# Sequence changes in a minibinder for ribonuclease P protein

The target is the ribonuclease P protein component from a Syntrophomonadaceae bacterium.

Target sequence: MLNDRKNLRIRKTQQYNNIYQNGRKLTSQCVIFFVLKNNLTINRYGIVASKKVGNAVVRNKAKRRIKSIIAEIDPRLKKGYDIVLVCRPLIGKVSYDQLKKDFSAAVRKIGIC

Starting minibinder: MSEEELLYEYFHGEEKGTFIVFADDDEVPAQVLSFKEAIKYVAKLLKKGIDVTVINPGFDDNQ

Co-folded model of the target and the binder:
Amino acid sequence: MLNDRKNLRIRKTQQYNNIYQNGRKLTSQCVIFFVLKNNLTINRYGIVASKKVGNAVVRNKAKRRIKSIIAEIDPRLKKGYDIVLVCRPLIGKVSYDQLKKDFSAAVRKIGIC
Amino acid sequence: MSEEELLYEYFHGEEKGTFIVFADDDEVPAQVLSFKEAIKYVAKLLKKGIDVTVINPGFDDNQ
Repeated sequence: MLNDRKNLRIRKTQQYNNIYQNGRKLTSQCVIFFVLKNNLTINRYGIVASKKVGNAVVRNKAKRRIKSIIAEIDPRLKKGYDIVLVCRPLIGKVSYDQLKKDFSAAVRKIGIC
Repeated sequence: MSEEELLYEYFHGEEKGTFIVFADDDEVPAQVLSFKEAIKYVAKLLKKGIDVTVINPGFDDNQ
């Protein structure tokens, strides 16, 4: 990305904990979503993958695929949300197209698209 | 499941720091716990047939 100072990422532990505790939770096959209204005009994202997802290569691939999906759909999403995405182990075992379908269905259920 | 099996399967041998436990039940909020609290809570949920996801922010990738 060309802008290092963009606040598109959720960085601090307290922000994550607040979102986990107060956000709307929705579990899909590949991802657990936590969605909390923020006071901004943008969406912010956090992507988390535990070691149960796989080794570092598998986890980094999962994060890259989610980032690619977010980059594609974020322009069409409602704005003003902090969104944490916790990877489930199945994410390492599905195709990109399967992941995108699962992700898109969850976004529709949450009602932010 | 024994505590040793839980430690290996869900905590990957890590006993230090803060753990976040996500129940596979959308009505159950995420819990931010010490290791001792987390392993007991995981055991409790598994006994009820509720699977879990466990993360340790200090060891799982920062995002």

All structures and binding effects described here were computed, and none was measured.

## 1. Y8K, F35Y, T53V and D61E

This variant scored below the starting design and could not be placed reliably on the target. Binder Asp61 had formed salt bridges with target Arg59 and Lys63, while the other three positions made little contact. Glutamate keeps that charge, so the contacts offered no clear explanation.

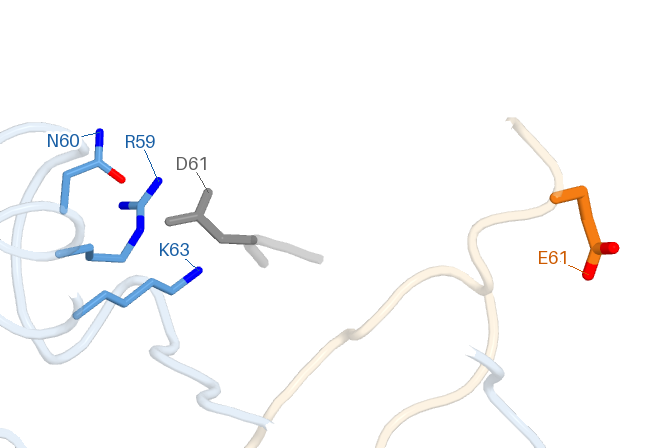
D61E overlaid on the earlier pose near target Arg59 and Lys63, with the old side chain gray, the new one orange and target residues blue. These views use one predicted model apiece and draw its polar contacts as dashes; the text counts only contacts that most of the models share.

## 2. F22T, A23Y, D26G and I55A

Together, these substitutions were predicted to diminish binding greatly, and no dependable pose emerged. The binder's Phe22 had packed against target Tyr20, Ile32, Phe34 and Val86, and its Ile55 against Val48 and Ser50. Shrinking both probably stripped away hydrophobic surface, while glycine could not replace binder Asp26's hydrogen bonds to target Thr27.

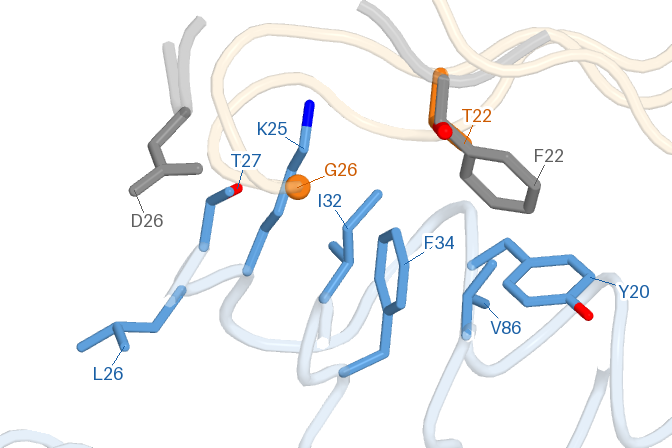
D26G and F22T overlaid on the earlier pose near target Tyr20, Thr27, Phe34 and Val86.

## 3. D60T and N62E

The pair scored below the starting design. In the binder's tail, Asp60 had rested against target Ser50 and Asn62 had grazed Lys63. The variant's position was uncertain, and such modest contacts did not reveal why.

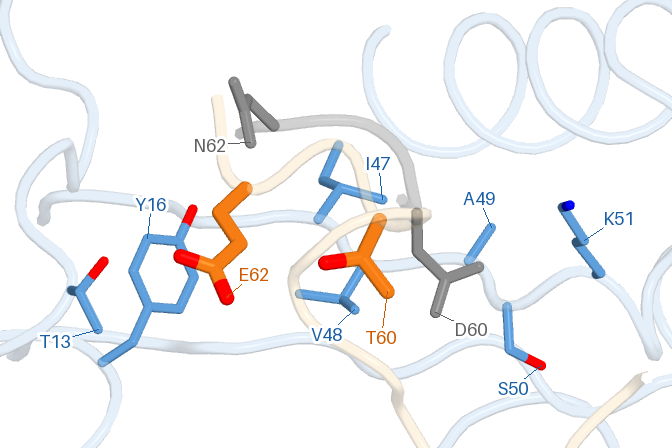
N62E and D60T near target Tyr16, Ile47 and Ser50.

## 4. A30E and Q63K

This variant was expected to be a much weaker binder, and its pose was unresolved. Binder Ala30 had sat against target Phe34, an unpromising place for a charge. The terminal lysine may also have been repelled by target Arg9, Lys63 and Lys67, which the original glutamine had brushed.

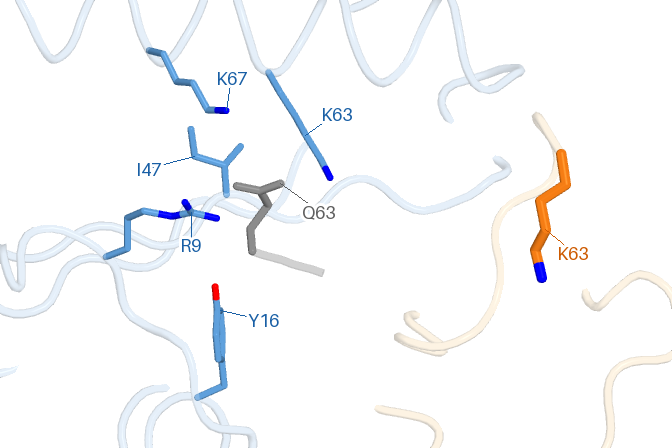
Q63K overlaid on the earlier pose near target Arg9, Lys63 and Lys67.

## 5. H12E and D26E

With these substitutions, the design scored far below the start and lacked a credible pose. Binder His12 had packed against target Lys51 and Lys52, and binder Asp26 had hydrogen-bonded to the side chain and backbone of target Thr27. Glutamate offers a favorable charge for this basic target, but may have had the wrong shape at either site.

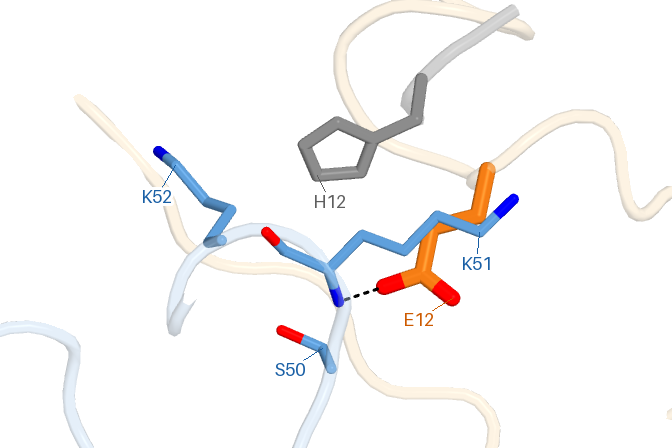
H12E beside target Ser50, Lys51 and Lys52.

## 6. D24A, D51E, T53V and N62D

This combination was predicted to boost binding and became the best design so far. The salt bridge to target Arg88 passed from binder Asp24 to the new Glu51, while Ala24 packed against that arginine. Binder Val53 settled against target Val86, a natural hydrophobic pairing, and binder Asp62 made a backbone hydrogen bond to target Arg9. Binder Ile55 lost its packing, and no single substitution could be credited with the net gain.

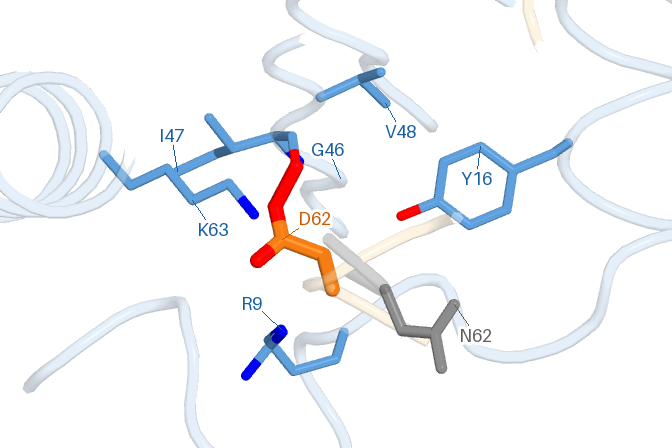
N62D near target Arg9, Tyr16, Ile47 and Lys63.

## 7. I20V and D61E

The variant scored above the best design so far, and both substitutions were carried forward. Binder Val20, on the first strand, still packed against target Tyr20. The longer Glu61 gave up a salt bridge with target Lys63 to lie against Tyr16 and hydrogen-bond to Tyr20, which may have seated the tail better. D61E had also appeared in variant 1, so the surrounding sequence evidently mattered.

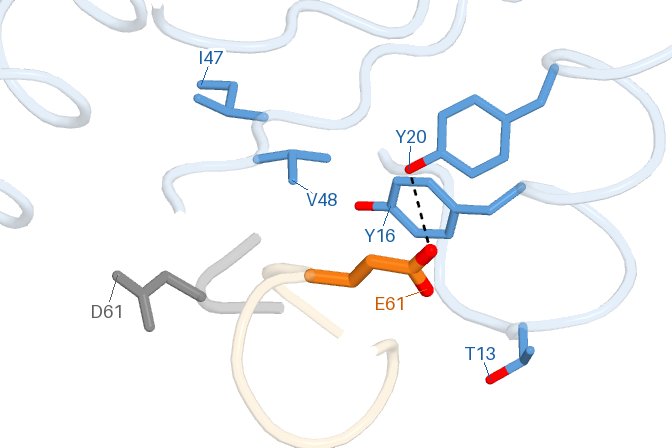
D61E near target Tyr16 and Tyr20, with the old binder overlaid on the new pose.

## 8. F22W and D62H

A much weaker binder was expected from this pair, which left the docking uncertain. Tryptophan may have been too bulky for the patch of target Ile32, Phe34 and Val86 that binder Phe22 occupied. Histidine also removed the charge behind binder Asp62's salt bridge with target Lys67.

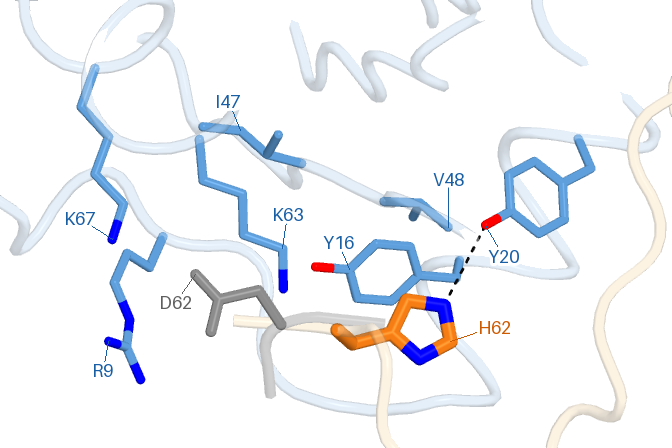
D62H near target Arg9, Tyr16, Ile47 and Lys67.

## 9. H12K and I55V

These substitutions were predicted to diminish binding. Binder Lys12 made no lasting contact where histidine had packed on target Lys51, perhaps through charge repulsion, and binder Glu9 lost its salt bridge to target Lys52. On the binder's third strand, the shorter Val55 kept target Val48 but no longer reached Tyr20 or Val86.

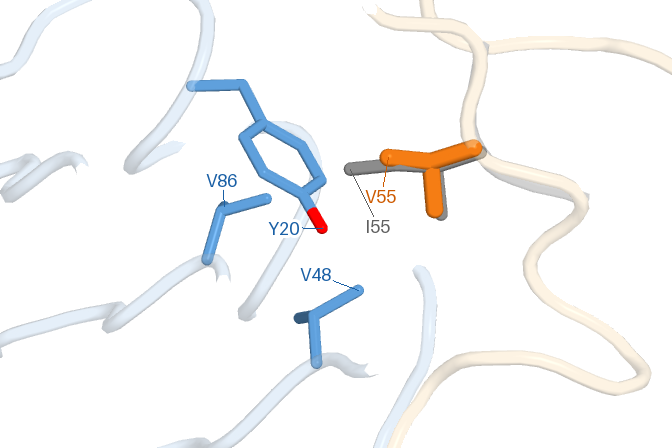
I55V among target Tyr20, Val48 and Val86.

## 10. A24K and A30F

This variant scored far below the best design so far, with no trustworthy placement. Binder Ala30 had nestled against target Tyr20 and Phe34, where a phenyl ring might not fit. Binder Ala24 had made a backbone hydrogen bond to target Thr27, and lysine there may have brought positive charge too near target Arg88.

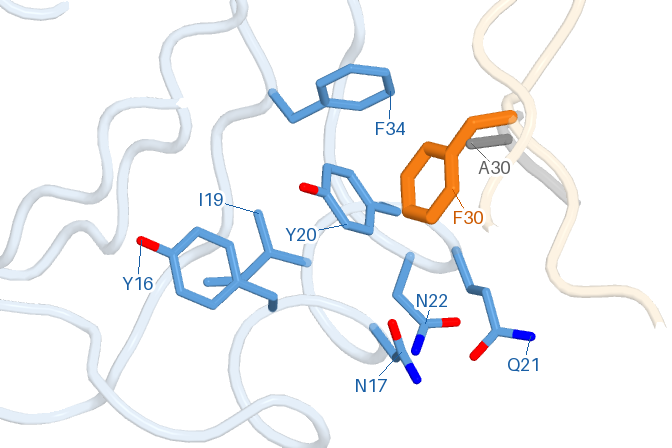
A30F overlaid on the earlier pose near target Tyr20, Gln21 and Phe34.

## 11. Y10H, V20P, P29S and A30N

The set was predicted to diminish binding sharply. Binder His10 only skimmed target Lys52, where tyrosine had packed, and Ser29 made no stable contact. Binder Asn30 hydrogen-bonded to target Lys25 and the Tyr20 backbone but left Phe34. Binder Pro20 still touched target Tyr20, although proline lacks a backbone hydrogen-bond donor and may have strained its strand.

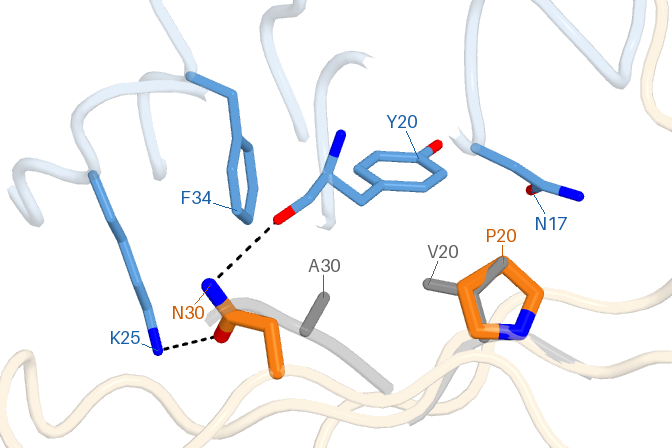
A30N and V20P near target Tyr20, Lys25 and Phe34.

## 12. A30L and E51Q

This variant was expected to be a far weaker binder and found no convincing pose. Neutral glutamine could not keep binder Glu51's salt bridge with target Arg88. Leucine at binder position 30 may have crowded target Tyr20 and Phe34, consistent with the other variants that enlarged this alanine.

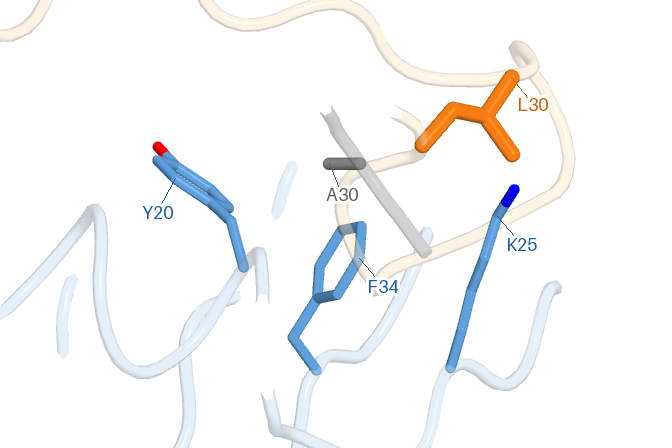
A30L overlaid on the earlier pose near target Tyr20, Lys25 and Phe34.

## 13. V28L and V53R

The pair scored far below the best design so far. Binder Leu28 lost the backbone hydrogen bond that valine had made with target Lys25. Binder Arg53 replaced a small side chain near target Ile32 and Val86 with a positive charge close to Arg88, a likely source of repulsion.

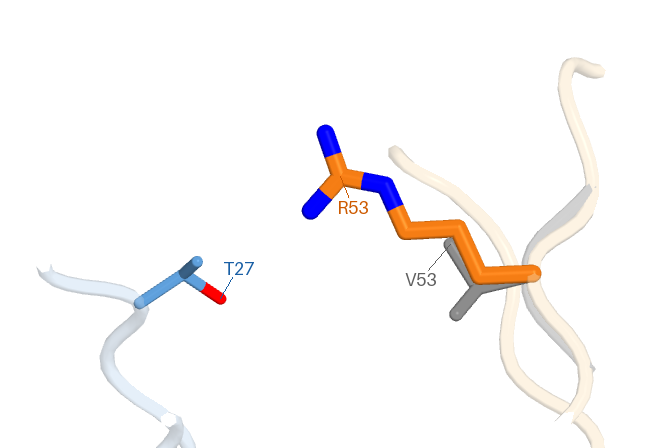
V53R with target Thr27, with the old binder overlaid on the new pose.

## 14. V32I and D60M

This variant was expected to be a stronger binder and became the best design so far. Binder Ile32 kept valine's contacts with target Asn17 and Gln21. Binder Asp60 had touched target Ala49 and Ser50, whereas Met60 packed against Tyr16 and Tyr20, whose rings suit a flexible, nonpolar side chain. That packing plausibly helped, but the pose also shifted, with binder Phe22 trading target Ile32 for Tyr20.

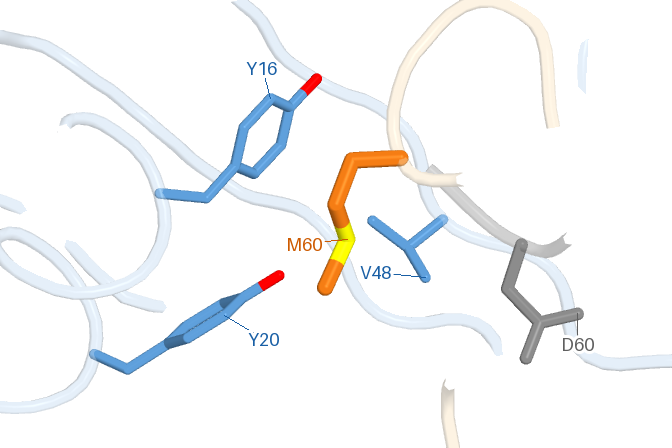
D60M near target Tyr16, Tyr20 and Val48, with the old binder overlaid on the new pose.

## 15. H12G and D26N

A large drop in binding was predicted for these substitutions. Glycine removed binder His12's packing against target Lys51. Binder Asn26 made a backbone hydrogen bond to target Lys25 but lost aspartate's hold on Leu26 and Thr27. The pose moved, and binder Asp25 and Val28 lost their own backbone bonds to target Lys25, suggesting that Asp26 had helped position this loop.

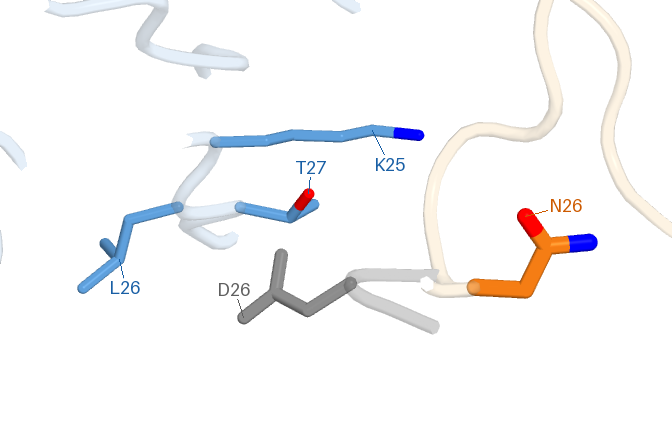
D26N beside target Lys25, Leu26 and Thr27.

## 16. E9R, V20D, I32A and I55L

The variant scored far below the best design so far, and its pose could not be established. Arginine reversed the charge of binder Glu9, the partner of target Lys52, and binder Asp20 put a charge where valine had packed on target Tyr20. Binder Ala32 offered less surface to target Asn17 and Gln21, and Leu55 changed the shape facing Val48. Any of these could have contributed.

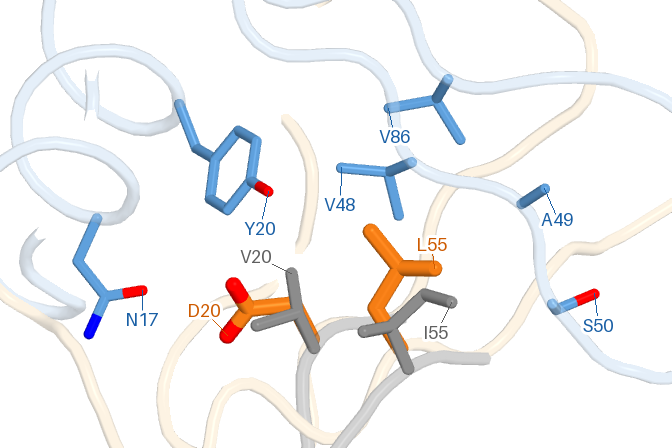
I55L and V20D overlaid on the earlier pose near target Tyr20, Val48 and Val86.

## What this target wants from a binder

The best design overall was variant 14, carrying I20V, D24A, V32I, D51E, T53V, D60M, D61E and N62D. It scored far above the start, and its interface was predicted with confidence.

Final sequence: MSEEELLYEYFHGEEKGTFVVFAADDEVPAQILSFKEAIKYVAKLLKKGIEVVVINPGFMEDQ

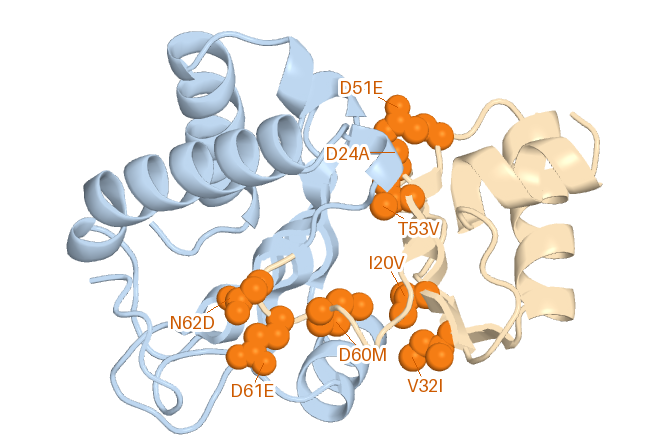
The final complex, with the target pale blue, the binder pale orange and side chains that differ from the start as orange spheres.

The predictions favored well-fitted nonpolar side chains across the target's strands and neighboring helix. These were binder Phe22 on target Tyr20, Phe34 and Val86, Val20 on Tyr20, Val53 on Val86, Ile55 on Val48, Ile32 on Asn17 and Gln21, and Met60 on Tyr16 and Tyr20. Binder position 30, against target Phe34, appeared to need something as small as alanine.

Around that core, they favored acids facing the target's basic residues: binder Glu9 with Lys52, Glu51 with Arg88 and Asp62 with Arg9. Binder Tyr10 and His12 supplied rings to pack on target Lys52 and Lys51. Binder Ala23, Asp25 and Val28 made backbone hydrogen bonds to target Lys25, beside binder Asp26's bonds to Thr27.

The predictions argued against adding positive charge near the target's lysines and arginines, enlarging binder Ala30, and replacing binder His12, Phe22, Asp26 or Ile55. Because every variant combined substitutions, these preferences remain inferences from recurring patterns.